# Recognizing an arginine-rich site on a DUF6957 protein

The site on this DUF6957 domain-containing protein mixes two kinds of chemistry. Flexible, positively charged arginines and lysines lie among leucines and aromatic rings, so a partner faces the problem of covering nonpolar surface without stranding charges away from water.

Target sequence: MTIPDGLSKISSIIYGDGTPMTGCQLSDEEAMQWVRERYSNMEYCLVREWCWLDIDVSDEARDGLKKRALQPVVVYANNVVYDSRRRWDTGSWVKTSLLHRYDEGGAFMTFNSVYVLLGEGTRQTTTPEALRSLI

Starting minibinder, 82 residues: SEEALRAALKALMERAAIAMEMLRDAKNGNDPEENGGLTAAQLKDIVTDYFEEILLLAGELGSDSEEEEEFLDEMESLIQSV

Folding the sequences together gives this model.
Amino acid sequence: MTIPDGLSKISSIIYGDGTPMTGCQLSDEEAMQWVRERYSNMEYCLVREWCWLDIDVSDEARDGLKKRALQPVVVYANNVVYDSRRRWDTGSWVKTSLLHRYDEGGAFMTFNSVYVLLGEGTRQTTTPEALRSLI
Amino acid sequence: SEEALRAALKALMERAAIAMEMLRDAKNGNDPEENGGLTAAQLKDIVTDYFEEILLLAGELGSDSEEEEEFLDEMESLIQSV
Repeated sequence: MTIPDGLSKISSIIYGDGTPMTGCQLSDEEAMQWVRERYSNMEYCLVREWCWLDIDVSDEARDGLKKRALQPVVVYANNVVYDSRRRWDTGSWVKTSLLHRYDEGGAFMTFNSVYVLLGEGTRQTTTPEALRSLI
Repeated sequence: SEEALRAALKALMERAAIAMEMLRDAKNGNDPEENGGLTAAQLKDIVTDYFEEILLLAGELGSDSEEEEEFLDEMESLIQSV
């Protein structure tokens, strides 16, 4: 059944079947101050319970993204702690757009926002097809 | 199927073109009510989502047409101008 399969894929991502990955170790308040100072011209979003999703794409697709300063990576997060533009309520989930640049301090920068990946999360690989079924 | 994905790509580009026009209007300071109640920031997010979705889909298809590249260049330029 397509619906049960879709729920299983969402459950796998949401409940963190991937390998452990460390994010930003600052408190919520410290992280907010840090991102505002370091990325002062960007909107930001603090998230917890996140999953780093590497997207398995062809070499051609990867090169096409690279030409435009993008990487085939998104983050799915179950818990928005704070969003500077108030796009999501606290406790909401979010899926980011593609990665532009990652700061090892836990700042996942997209073209339009910086997502601070608070605490511990997971990492797994997915496909473009699987991502389309999540939306 | 490849046929279904190509149809999806064409449909995405058509919808993206509409969103791009709305973003250009919003960038020029037009009333949000004239843009369906969407701000320039909201429209930038929408156009960015289309841009990335088109990039991924074109990559899956191995598509490299000059028309698609020119469209993607135009989208990128517009996004970065806002």

All structures and binding outcomes described here come from computation, not measurement.

The starting binder meets the site with its second and third helices. On helix 2, D45 pairs with target R85, T48 hydrogen-bonds to target N112, E52 reaches the backbone of target L98, and L55 rests on target L65 and R68. On helix 3, E69, D73 and E76 all form salt bridges with target R68. Each mutant is made from the running best, initially this design, and compared with it.

## Helix 2 and its neighbors

The first mutant combines E52W, E60Q, D64E and E69Y, and predicted binding worsens greatly. Beforehand, binder E52 hydrogen-bonds to the backbone of target L98, while binder E60 and E69 pair with target R132 and R68, respectively. The mutant cannot be placed reliably on the target. Losing these acidic partners is a plausible cause, though no single mutation can be blamed.

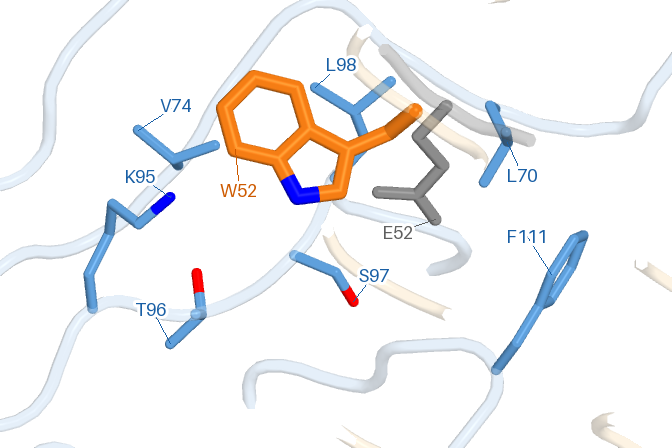
E52W, with the old side chain in gray, the new one in orange, and target residues including L70, S97, L98 and F111 in blue. Dashes in these pictures mark polar contacts in a single prediction; some don't hold up in repeat predictions, and the text doesn't count them.

A41Q with G59T is flagged as probably far looser than the running best. Binder position 41 only grazes target R85 with either side chain, while T59 settles against target A61, which the glycine hardly reaches. These small differences do not explain so large a loss.

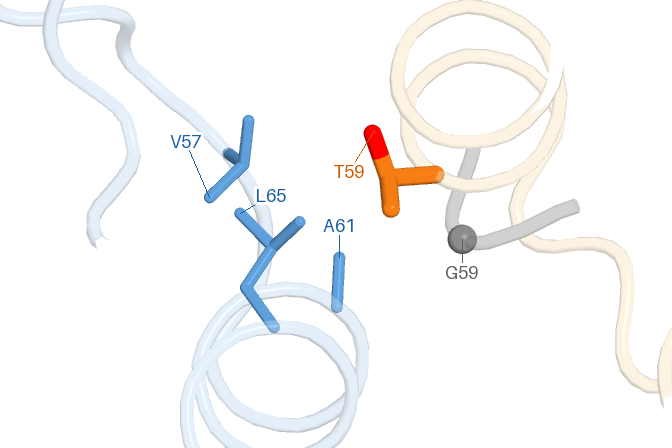
G59T beside target V57, A61 and L65.

After D49T and L72V, the binder is expected to hold the target more loosely. Binder position 49 loses its faint contact with target S97, and V72 lies more fully against target R68 than the leucine does. Removing an acid from a helix that faces a basic site may be the cost, but the two effects are not separated.

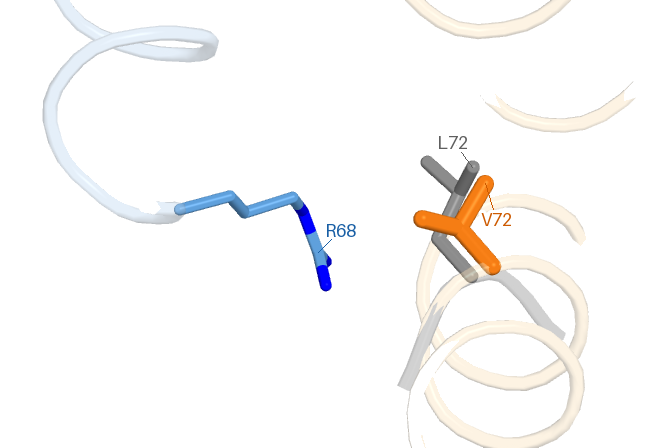
L72V next to target R68.

For E52Q, the computed result is essentially unaltered binding. The glutamine keeps the hydrogen bond to the backbone of target L98 and exchanges contact with target S97 for L70. This suggests that hydrogen bonding matters more than charge at this position. The mutation is not carried forward.

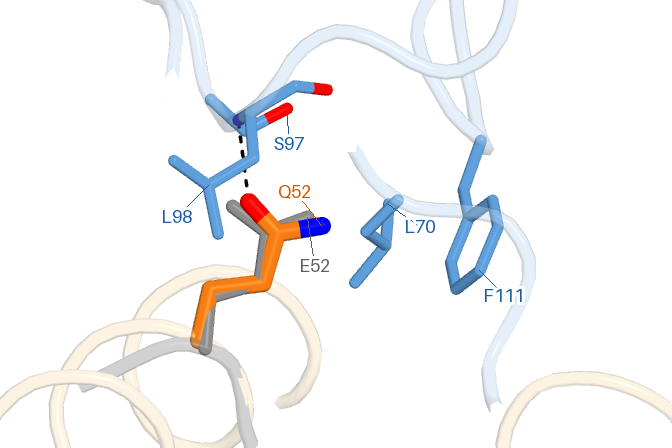
E52Q among target L70, S97, L98 and F111.

The binder with A41Q and L55R should bind far less avidly than the running best. Originally, binder A41 skims target R85 and L55 lies against target L65 and R68; the mutant yields no dependable bound structure. An arginine would plausibly be unwelcome beside a leucine and another positive charge, although A41Q, common to both this mutant and an earlier large loss, may contribute.

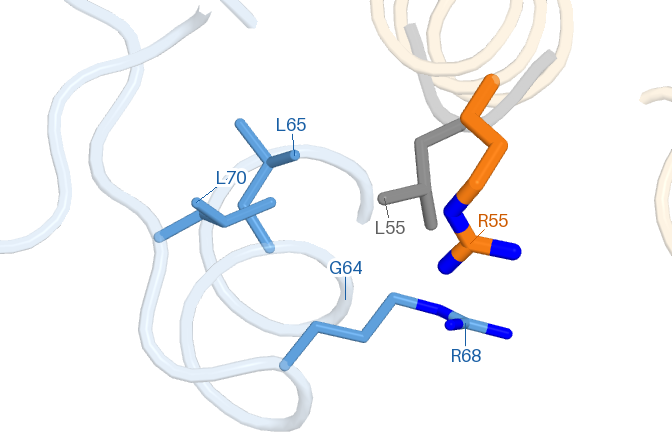
L55R with target G64, L65, R68 and L70.

## Helix 3 and the surface around target L65 and R68

With I79V, predicted binding holds steady. Both side chains on helix 3 merely brush target N112, so shortening this one probably removes little from the interface. The starting design remains the running best.

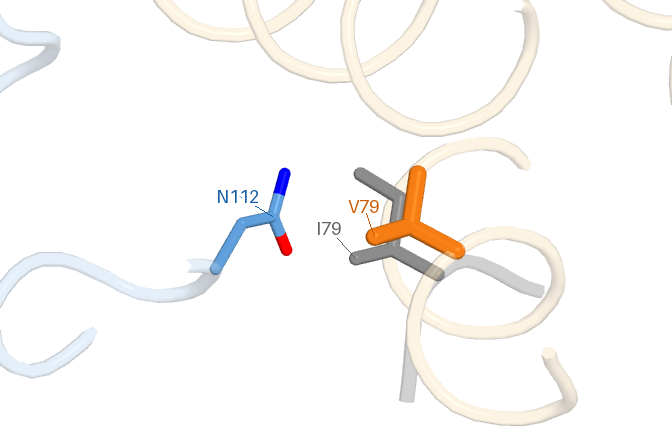
I79V near target N112.

D73Q registers as probably looser than the running best. The aspartate forms a salt bridge with target R68, whereas the neutral glutamine finds no lasting partner, and binder T48 also loses its packing against target N112. The charge appears useful even though binder E69 and E76 engage the same arginine.

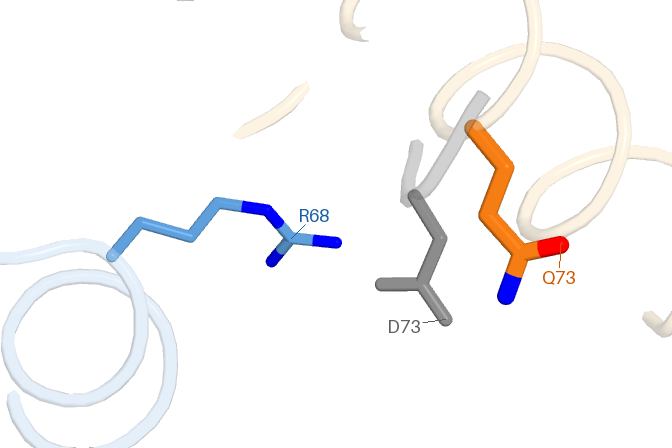
D73Q and target R68.

After L55I, the binder is predicted to grip the target more tightly. The leucine contacts target L65 and R68, while the isoleucine sits against target G64 and L65. Nearby, binder L56 gains contact with target L65, binder G59 makes a backbone hydrogen bond to target S58, and binder D64 no longer lies near the like charge of target E60. Branching closer to the backbone may seat the helix better while keeping the position nonpolar. This mutant becomes the running best.

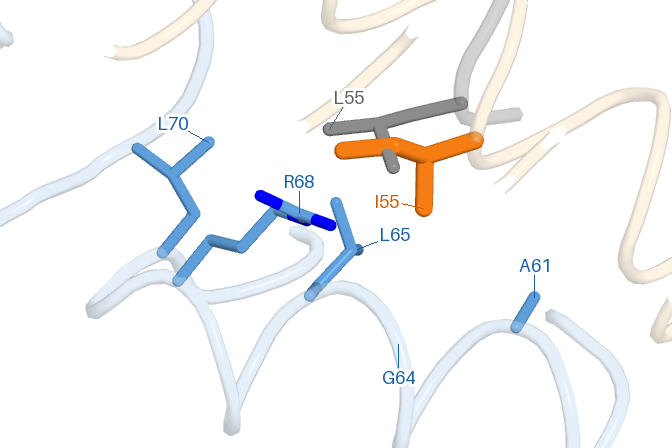
L55I with target A61, G64, L65, R68 and L70.

For R15K, computed binding is about the same. This conservative exchange lies on helix 1, where neither side chain makes a persistent contact with the target. The binder keeps R15.

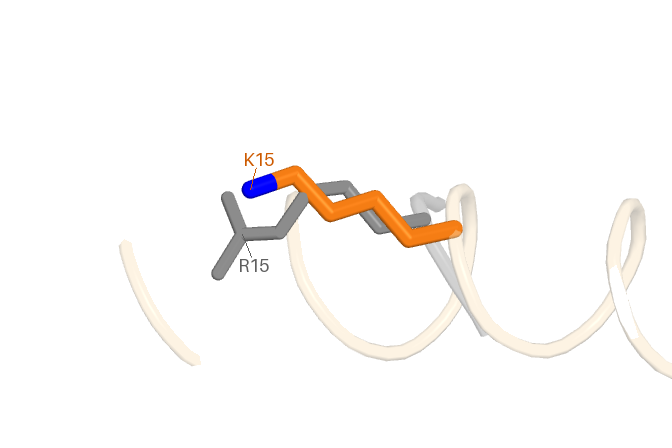
R15K, with no target residue close enough to be drawn.

## The span from target R87 to L65

The binder with D45E and L56M should bind more avidly than the running best. Longer by one methylene, E45 moves its salt bridge from target R85 to R87, lies against target W88 and N112, and retains the hydrogen bond to N112. Binder A41 now rests on target R85 and R87, and binder Q42 on R87. M56 preserves the leucine's contact with target L65, while the hydrogen bond from binder G59 disappears. The new contacts point toward the glutamate's reach, but its share is not isolated. Both mutations are carried forward.

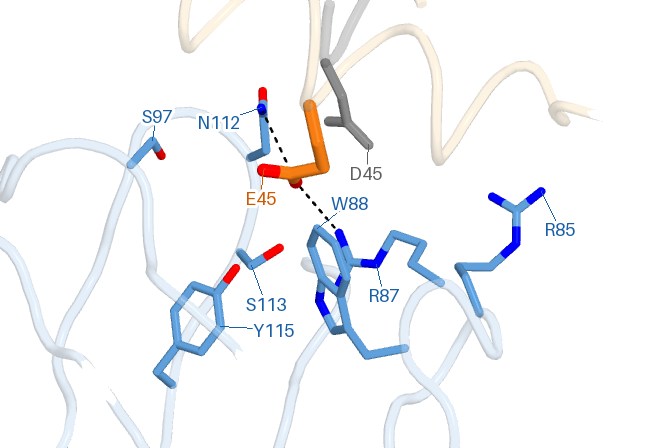
D45E amid target residues including R85, R87, W88 and N112.

When F51L, I55S, E69Q and L72Y are made together, predicted binding worsens sharply. Binder F51 covers target R68 and F111, but L51 has no stable contact. S55 scarcely reaches the surface that I55 occupies, and Q69 gives up the salt bridge to target R68. Y72 does lean on that arginine, yet a bridge between binder E53 and target R132 is also lost. The combined loss of nonpolar cover and charge pairing is the likely explanation.

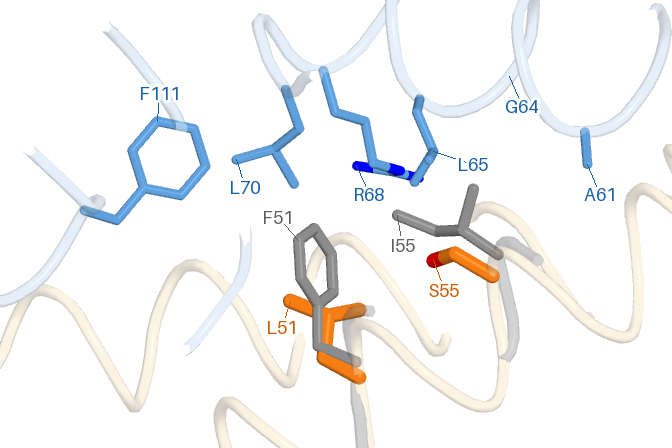
I55S and F51L with target residues including G64, L65, R68 and F111.

L72I comes out as probably indistinguishable from the running best and is not kept. Isoleucine makes fuller contact with target R68 than leucine does, apparently to no benefit. Its tolerance hints that D49T caused the earlier loss alongside L72V, though both the side chain and the background differ.

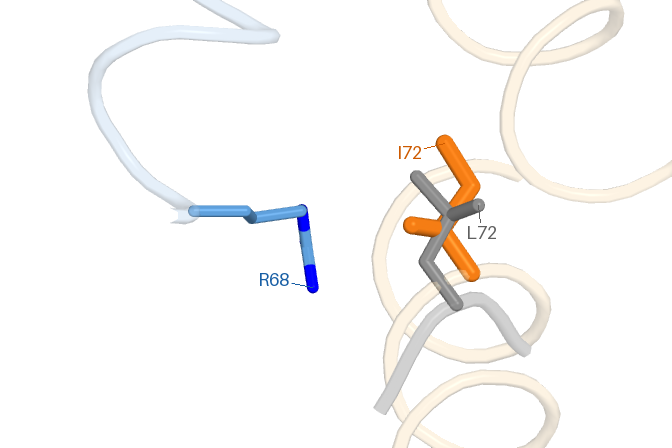
L72I beside target R68.

After E45Y, D49W, E53D and M56F, the modelled hold on the target is far looser. In the running best, binder E45 and D49 form salt bridges with target R87 and K95. Both bridges vanish: Y45 touches target W88 and hydrogen-bonds to the backbone of target K95, while W49 lies on target K95 and I135. D53 still pairs with target R132, and F56 leaves target L65 for V57, L98 and P128. Binder A41, Q42 and F51 also lose contacts. The new aromatic packing seems a poor exchange for what it displaces.

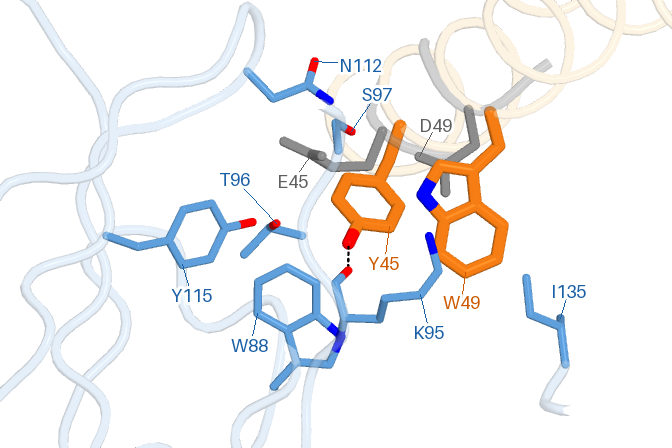
E45Y and D49W with target residues including W88, K95, N112 and I135.

## The end of helix 2 and the surrounding scaffold

For E60I, the calculation gives weaker binding. Binder E60 sits near the like charge of target E129, and isoleucine removes that repulsion but only grazes target S58. The salt bridge between binder E53 and target R132 also disappears, suggesting that the mutation disturbs a wider network of charges.

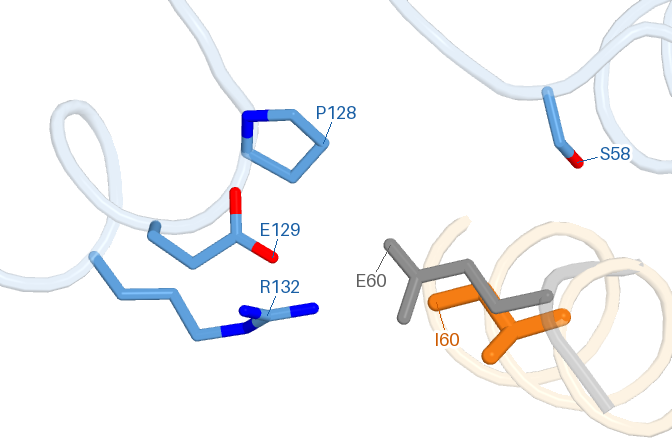
E60I near target S58, P128, E129 and R132.

The binder with G59R should bind about as avidly as the running best. Where glycine hardly meets the target, arginine lies along target E60, A61 and G64, but also approaches the positive charge of target K67. Added packing and repulsion may cancel, and the glycine stays.

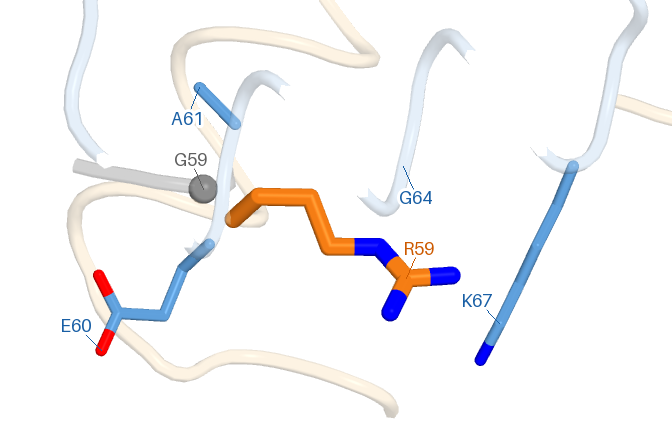
G59R with target E60, A61, G64 and K67.

With E3A, L9K, L12T and D31P together, predicted binding improves. The first three lie on helix 1 and the last in a loop, and none has a sustained target contact before or after. At the interface, binder M56 gains contact with target P128. An indirect effect on the fold is possible, but the contacts do not establish a cause. All four mutations enter the running best.

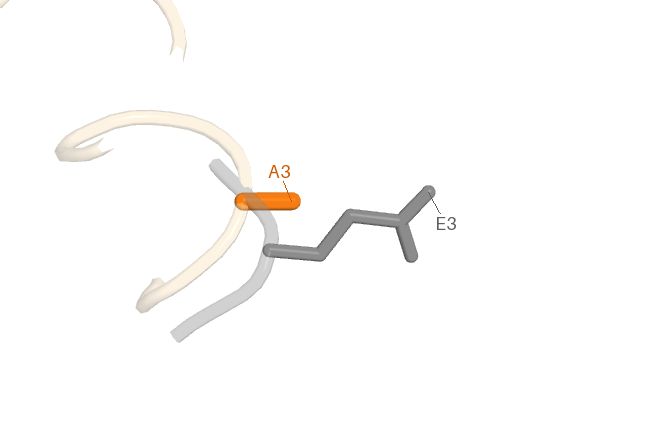
E3A, with no target residue near enough to appear.

E52N with M56I is rated as probably level with the running best. N52 loses contact with target L70 and S97 but still touches target L98 and bonds to its backbone. I56 keeps target P128 and trades target I55 and L65 for V57. Preserving the hydrogen bond and some nonpolar contact may be enough. Neither mutation is retained.

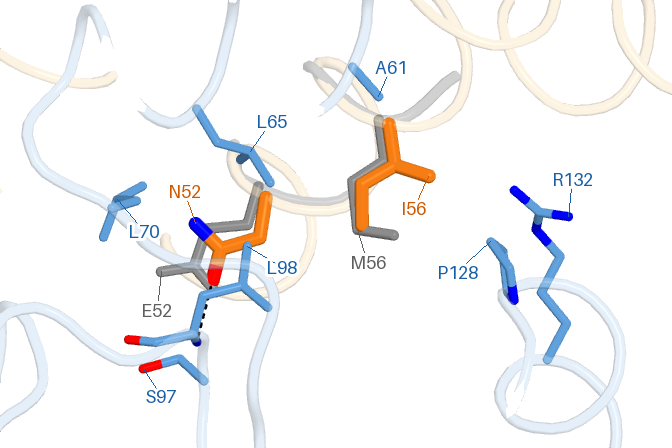
M56I and E52N with target residues including L65, L70, S97, L98 and P128.

After Q42W and E60K, the binder is expected to hold on more loosely. W42 hardly reaches target R87, on which the glutamine rests. In this running best, binder E60 contacts target P128 and pairs with target R132; K60 pairs with target E129 instead, and binder M56 loses contact with target L65 and P128. The new salt bridge apparently cannot repay these losses, to which either mutation may contribute.

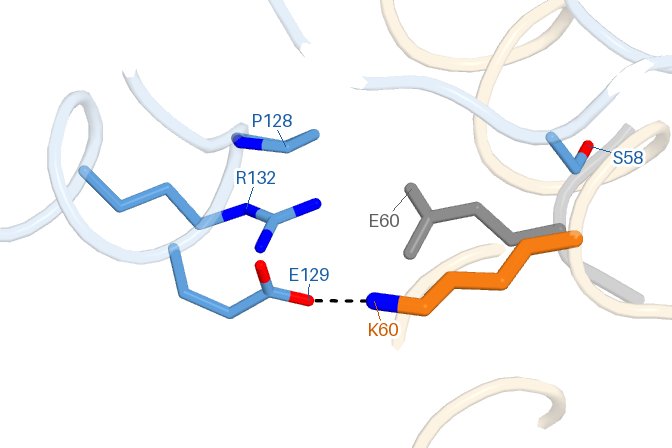
E60K with target S58, P128, E129 and R132.

## The interface as a whole

The overall best design carries L55I, D45E, L56M, E3A, L9K, L12T and D31P. It is predicted to bind far better than the starting design, and its interface is modelled with confidence.

Final sequence: SEAALRAAKKATMERAAIAMEMLRDAKNGNPPEENGGLTAAQLKEIVTDYFEEIIMLAGELGSDSEEEEEFLDEMESLIQSV

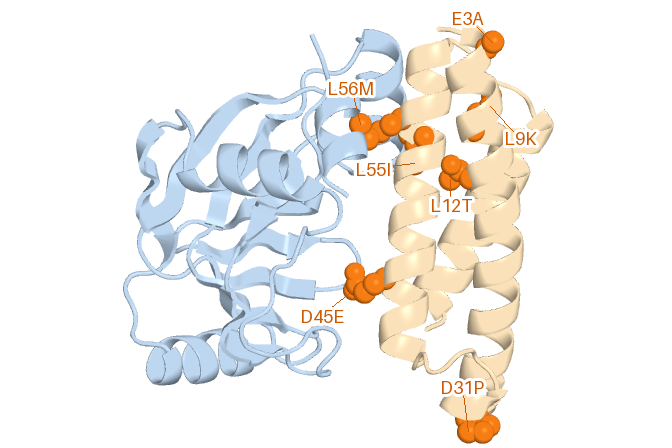
The final complex, with the target in pale blue, the binder in pale orange, and side chains that differ from the start as orange spheres.

The predictions favor a helix with a nonpolar center and acidic surroundings. The center consists of binder F51 against target R68 and F111, isoleucine in preference to leucine at binder position 55 against target G64 and L65, and a nonpolar residue such as methionine or isoleucine at 56 near target P128. Binder position 52 appears to need a hydrogen-bonding group for the backbone of target L98, and either an acid or an amide serves. Binder K44 and T48 add contacts with target N112.

Around that center, the favored design has E45 reaching target R87, supported by A41 and Q42. Binder E53 and E60 face target R132, and binder E69, D73 and E76 surround target R68. Single mutations support keeping the acids at 60 and 73. With less certainty, because the mutations come in groups, the predictions argue against a charged or small polar residue at binder position 55, a smaller side chain at 51, and bulky aromatics in place of the polar residues at 42, 45, 49 and 52. Extra contact alone, as at binder positions 59 and 72, brings no predicted gain.